# Mutations in a minibinder for an HD domain-containing protein

Target, an HD domain-containing protein from the Patescibacteria group: MEDFLKEVRKLAYGEIEKTKIPARMQVDFTTEIGKKLAKKLGANIDIVEAGTLLMDCMVGQAVNENRQKEHVQMGLEKTNELLEKSSLSEEEKENIRHCVLEHHGVEKFYSTESEICCNADCYKFISIEGFIITTRYTREMPFGDLIKLLKNKLEKKWNAISLDIVKKELTPQHQALLEVLKGLKG

Starting binder: QSVVEEAASEFADELLEFDDDGDNAAVQERQQRRIEKVRRESGEDSDEDVAEAMRLFRLIKQLYIL

Predicted starting complex, target first:
């Protein structure tokens, strides 16, 4: 596992440095949330770290190649390349694949770890800290357009939350962000 | 209000409006249309404006798909 995580970090941070997307601050925030949730729920912290780093690792390349809708599949292809070289069990490998595949939400999650990756992804837009991080790396967008997109993401990610502990934590933050957005043109 | 900001706003509005119809080819066509408009309206110094528009389109796409 430790050798595999070193390769995952090399890949994910290497892609961010190359393409500048996603913002490293956002990725690091999401991964730290995922690790905290894994600890609270007794899940495998290392699998969740791998999942949160891999799930968006090809977003920059997908945008560059105009393959935005395929970014999850591109991430899965890179994930499989790393898994095939690893000494992980088949159960661990399948779990990590599902962490990548399911991070935008599914009707039934493969594992606790795949569900955690999906819920950690939601913090990017629904938590106050995640929302502020997002505004910092998108600050060059025309303001009205940024607000419209943030409103859209807030609704989509709220509907993707599945864990009760996450819903409980984010409910007051979601309500506060809705009030902030009511005062903004967008 | 620059030609670049207008192109970015139109691109973002189209992404939000045509979410169900947003395959990669459709997104590329909309982007190309806006780039052609920027190039046409910016005159001879259009390469800088096109580069800025492409930078904004990358931000919009990233935010939209994350």
């Amino acid at each position: 596992m430790e050798d595999f995580l070193k390769e995952v970090r090399k890949l994910a941070y290497g892609e961010i440095e190359k393409t500048k997307i996603p913002a490293r601050m956002q990725v690091d925030f999401t991964t730290e949330i995922g690790k905290k949730l894994a600890k609270k729920l007794g899940a495998n912290i290392d699998i969740v770290e791998a999942g949160t780093l891999l799930m968006d690792c090809m977003v920059g390349q997908a945008v560059n190649e105009n393959r935005q809708k395929e970014h999850v599949q591109m991430g899965l292809e890179k994930t499989n390349e790393l898994l095939e070289k690893s000494s992980l069990s088949e159960e661990e490998k399948e779990n990590i694949r599902h962490c990548v595949l399911e991070h935008h939400g599914v009707e039934k999650f493969y594992s606790t770890e795949s569900e955690i990756c999906c819920n950690a992804d939601c913090y990017k837009f629904i938590s106050i800290e995640g929302f502020i991080i997002t505004t910092r790396y998108t600050r060059e967008m025309p303001f009205g357009d940024l607000i419209k997109l943030l409103k859209n993401k807030l609704e989509k990610k709220w509907n993707a939350i599945s864990l009760d502990i996450v819903k409980k934590e984010l409910t007051p933050q979601h309500q506060a962000l809705l009030e902030v957005l009511k005062g903004l043109k967008g | 209000q620059s030609v670049v900001e207008e192109a970015a706003s139109e691109f973002a509005d189209e992404l939000l409006e045509f979410d169900d119809d947003g395959d990669n080819a459709a997104v590329q066509e909309r982007q190309q249309r806006r780039i052609e408009k920027v190039r046409r309206e910016s005159g001879e110094d259009s390469d800088e404006d096109v580069a800025e528009a492409m930078r904004l389109f990358r931000l919009i796409k990233q935010l939209y798909i994350l």

All structures and binding outcomes here are computer predictions, not measurements.

## Asp13Asn + Leu16Asp + Val27Glu

Does this design gain or lose predicted affinity compared with the parent sequence?

Result: It loses affinity, and the parent stays. Binder Leu16 lies against target Lys148, Leu149 and Asn152, whereas aspartate only hydrogen-bonds to Asn152. Asn13 gives up a salt bridge to target Lys148. These losses probably outweigh Glu27's closer contact with target Gln68.

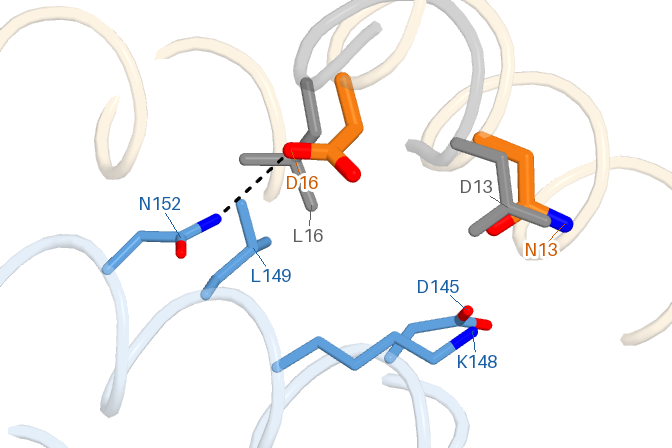
Leu16Asp and Asp13Asn near target Asp145, Lys148, Leu149 and Asn152, with old side chains gray, new ones orange and target residues blue. The close-ups each come from a single predicted structure, whose polar contacts are dashed; only those that persist from model to model count as bonds in the text.

## Arg58Met

Does Arg58Met make a better binder?

Result: No, predicted binding is about the same, so arginine stays. Binder Arg58 hydrogen-bonds to target Asn64 and the Thr19 backbone, and touches Ile21 and Val63. Methionine keeps only Val63, suggesting that those hydrogen bonds add little net benefit.

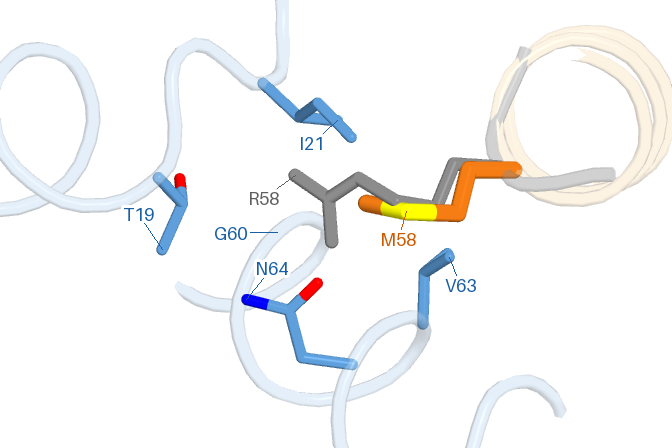
Arg58Met near target Thr19, Ile21, Val63 and Asn64.

## Arg58Lys + Leu66Tyr

What does this pair do to predicted affinity?

Result: It lowers it sharply and is discarded. No reliable bound structure emerges, so the new contacts are unknown. In the parent, the binder's terminal Leu66 nestles among target Pro22, Asp56, Val59 and Phe125. Since position 58 tolerates methionine, crowding by the larger tyrosine is the likelier, though unproven, cause.

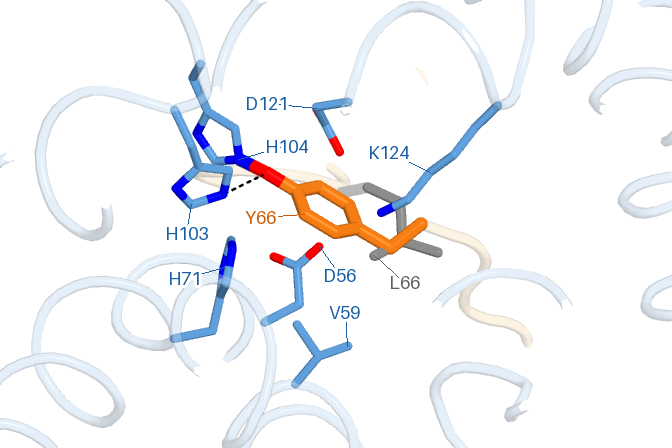
Leu66Tyr near target Asp56, Val59, His104 and Lys124.

## Asn24Asp + Tyr64Trp

Might this design be expected to bind more poorly?

Result: No; it should bind far better, and it becomes the parent sequence. Binder Asp24 keeps asparagine's hydrogen bonds to the target's Asn66–Lys69 stretch and adds one to Gln68. Its negative charge may suit nearby Arg67 and Lys69, despite Glu70. Binder Trp64 retains a backbone bond to target Lys153, and its larger ring meets Lys69. Either mutation could account for the gain.

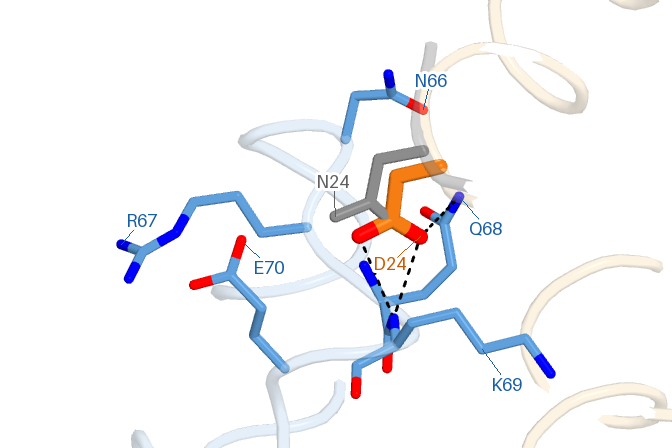
Asn24Asp beside target Asn66, Arg67, Gln68, Lys69 and Glu70.

## Glu5Gln + Asp24Asn

Is affinity predicted to be gained or lost with this pair?

Result: It is lost, so the parent is kept. Binder residue 5 touches target Pro142 either way. Asn24 lacks aspartate's side-chain bond to target Gln68 and backbone bond to Asn66, and binder Asp20 loses its salt bridge to target Lys156. The weaker network may be responsible, though neither mutation is tested alone.

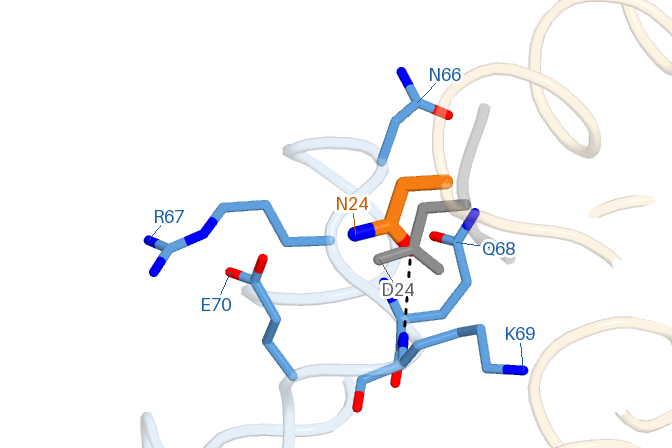
Asp24Asn beside target Asn66 through Glu70.

## Leu16Ser + Gln62Ile + Leu66Met

Do these mutations make a better binder?

Result: No, a far worse one by prediction, and they are dropped. Binder Ser16 makes none of leucine's contacts. Ile62 trades target Tyr137 for Val59, while Met66 shifts from target Asp56, Val59 and Phe125 to Pro22 and Lys124. Losing two well-seated leucines plausibly costs much nonpolar burial.

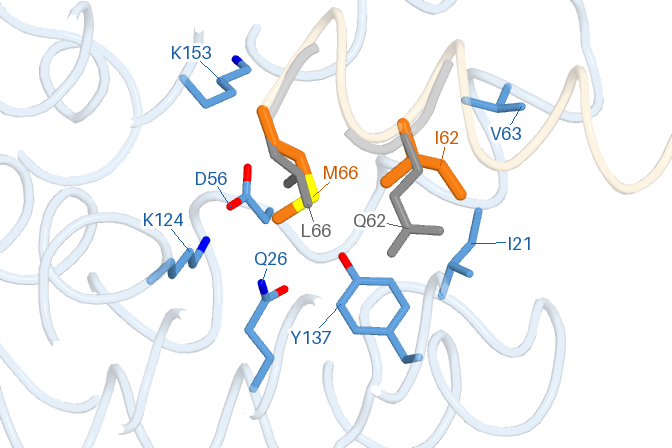
Leu66Met and Gln62Ile near target Ile21, Asp56, Lys124 and Tyr137.

## Ala12Ser + Lys61Glu

How does predicted affinity respond to this pair?

Result: It falls steeply, and the parent stands. Binder Ser12 hydrogen-bonds to target Asp145, which alanine merely touches. Glu61 keeps lysine's contact with target Val63 and bonds to Gln68. Meanwhile, binder Asp24 loses its bonds to the target's Gln68 side chain and Asn66, so Glu61 may be competing with it. New hydrogen bonds need not be a net gain.

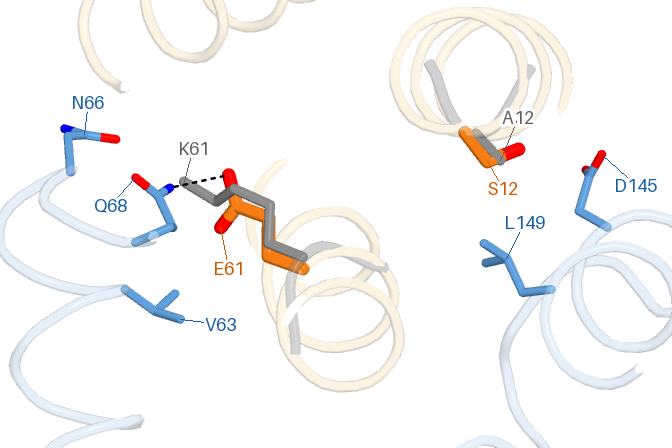
Lys61Glu and Ala12Ser near target Val63, Gln68 and Asp145.

## Asp20Phe + Gln28Asn + Leu56Phe

Should poorer binding be expected from this design?

Result: No; binding should be similar, and the parent is retained. Binder Phe20 cannot form aspartate's salt bridge to target Lys156, but Asn28 stays against target Asn66 and adds a bond to Gln68. Phe56 covers target Met141 and Pro142, where leucine meets Glu140 and Pro142. Gains and losses may cancel.

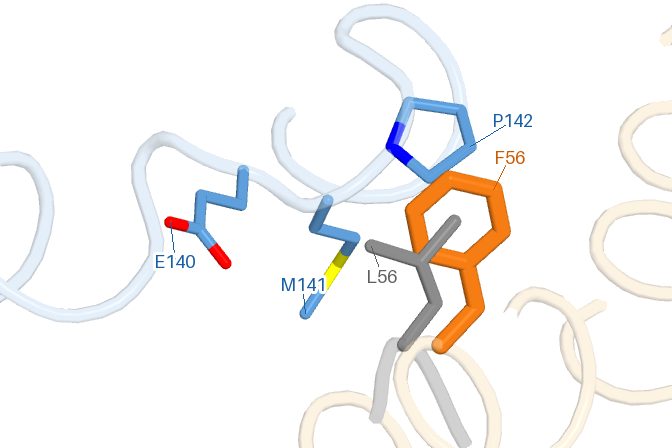
Leu56Phe beside target Glu140, Met141 and Pro142.

## Arg55Lys + Arg58Lys

Does this design gain or lose predicted affinity?

Result: Neither; affinity is roughly conserved, and both arginines stay. Binder Lys55 forms a salt bridge to target Glu140, where arginine has no lasting contact. Lys58 holds target Val63 and Asn64 but releases Thr19 and Ile21. Lysine's acceptability here further implicates Leu66Tyr in the earlier Arg58Lys + Leu66Tyr result.

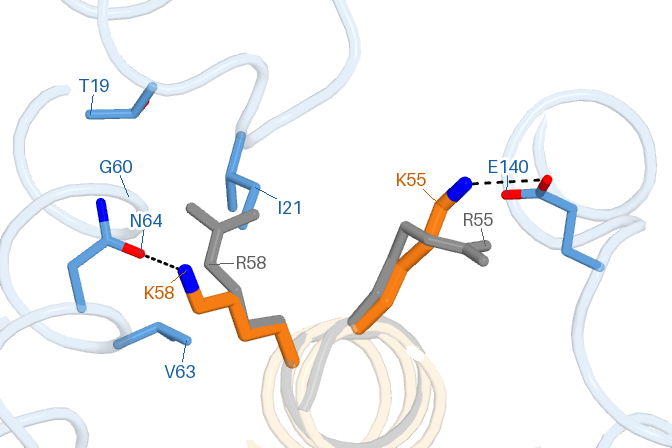
Arg58Lys and Arg55Lys near target Thr19, Val63, Asn64 and Glu140.

## Gly22Leu + Asp24Asn

Does this pair improve the binder?

Result: No, it is predicted to be no different, and is not carried forward. Binder Leu22 makes a backbone bond to target Lys69, which glycine only grazes. This time Asn24 preserves the bonds to target Asn66 and Gln68 and adds one to Glu70. The surrounding hydrogen bonds may therefore matter more than the charge at position 24.

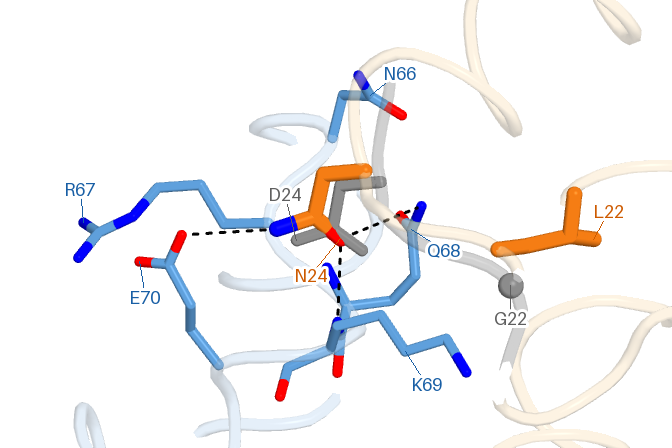
Asp24Asn and Gly22Leu beside target Asn66 through Glu70.

## Ile60Asp + Leu63Trp + Trp64Tyr

What happens to predicted affinity with these mutations?

Result: It drops greatly, and the design is set aside. The complex cannot be modelled with confidence. In the parent, binder Ile60 and Leu63 share target Met141 and Leu149, with Leu63 also reaching Phe125 and Thr138. A charge or a bulky ring could disrupt this nonpolar cluster, and Trp64Tyr undoes part of an earlier gain-associated pair.

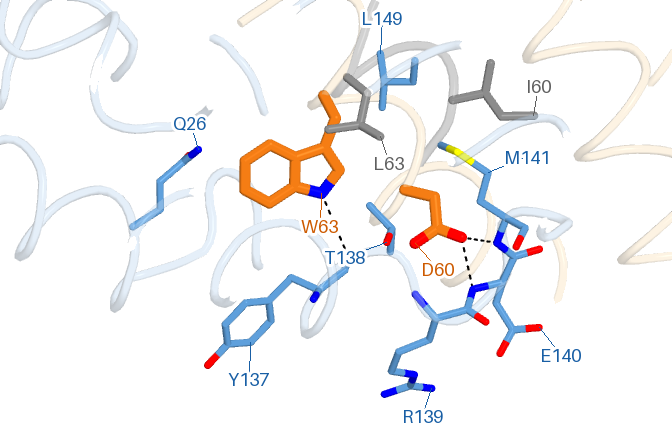
Leu63Trp and Ile60Asp near target Tyr137, Thr138, Met141 and Leu149.

## Gln62Met

Might Gln62Met be expected to weaken binding?

Result: No; it should bind better, and this design becomes the parent. Binder Met62 keeps glutamine's contacts with target Ile21 and Tyr137 and adds Pro22 and Val59. A flexible, nonpolar side chain of similar length apparently suits this hydrophobic patch better than an amide.

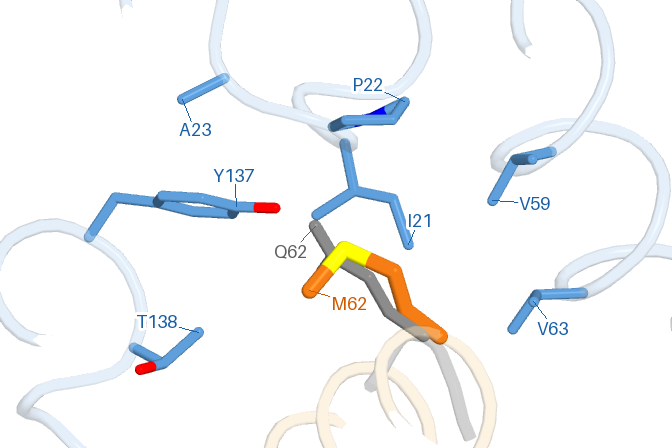
Gln62Met among target Ile21, Pro22, Val59 and Tyr137.

## Gln1Met + Asp19Gly + Leu56Tyr

Is this design predicted to gain or lose affinity?

Result: It gains affinity and takes over as the parent. Binder residue 1 has no stable target contact in either form. Gly19 exchanges a salt bridge to target Lys156 for a backbone bond to Lys69. Tyr56 spans target Glu140, Met141 and Pro142, where this parent's leucine reaches only Glu140. Broader coverage may help, but tyrosine is not tested alone, and the Phe56 design shows no gain.

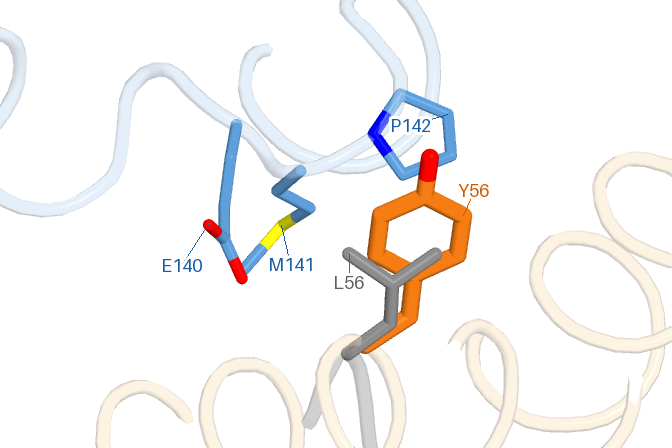
Leu56Tyr beside target Glu140, Met141 and Pro142.

## Ser9Ala + Asp45Asn + Ile65Val

Do these mutations yield a better binder?

Result: No, predicted binding is much the same, so the parent remains. Binder Ala9 keeps a backbone bond to target Asp145, and residue 45 stays off the interface. Val65 touches target Gln68 and His71 as isoleucine does, adding backbone bonds to His71 and His104. A slightly smaller branched side chain seems sufficient.

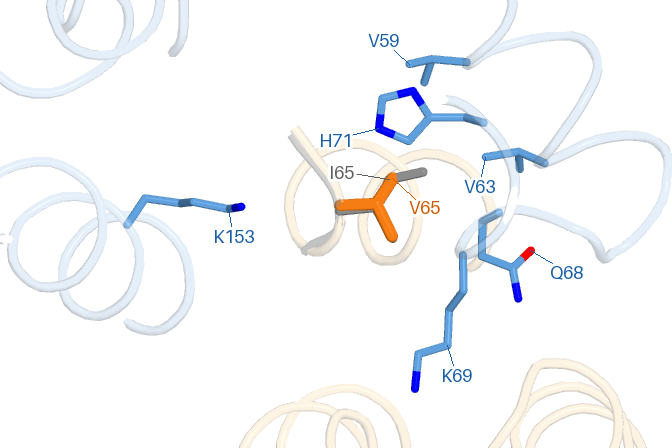
Ile65Val near target Val59, Gln68 and His71.

## Ala12Tyr + Arg58Ile + Ile65Tyr

What is the predicted effect of these mutations on affinity?

Result: They lower it markedly and are not kept. Binder Tyr12 leaves target Asp145 for Lys148 and Leu149, while binder Leu16 loses those two residues and Asn152, suggesting that the ring displaces it. Ile58 retains only target Val63, and Tyr65 packs against Lys69 in place of His71. Any of these changes could contribute.

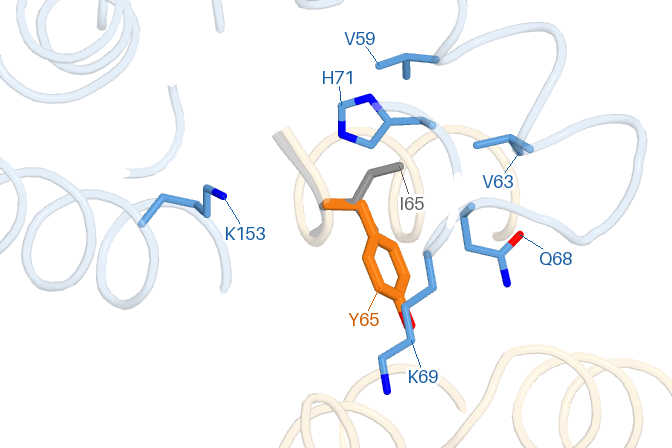
Ile65Tyr near target Gln68, Lys69 and His71.

## The final design

The best design carries Gln1Met + Asp19Gly + Asn24Asp + Leu56Tyr + Gln62Met + Tyr64Trp and is predicted to bind far better than the starting binder.

Final sequence: MSVVEEAASEFADELLEFGDDGDDAAVQERQQRRIEKVRRESGEDSDEDVAEAMRYFRLIKMLWIL

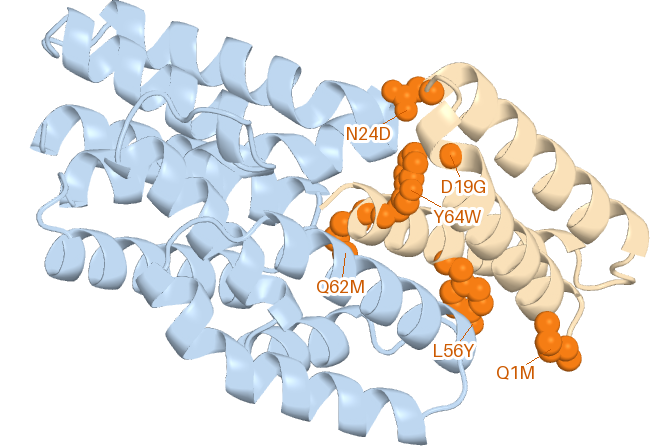
The final complex, with the target pale blue, the binder pale orange and mutated side chains as orange spheres.

## What this target wants

The predictions favor a largely nonpolar face on the binder's third helix and tail: Ile60 and Leu63 against target Met141 and Leu149, Met62 against Ile21, Pro22 and Tyr137, and Leu66 against Val59 and Phe125. Only Met62's benefit is isolated. Tyr56 and Trp64 belong to favorable combinations, while position 58 accepts arginine, lysine or methionine, and position 65 isoleucine or valine.

Elsewhere on the binder, they favor a small Ala12, a hydrophobic Leu16 over target Leu149, and a short polar residue at 24, preferably aspartate, hydrogen-bonding to the target's Asn66–Lys69 stretch.

Judging from combined mutations, they disfavor polar residues at binder position 16, acids at 60 or 61, and bulky rings at 12, 63, 65 or 66.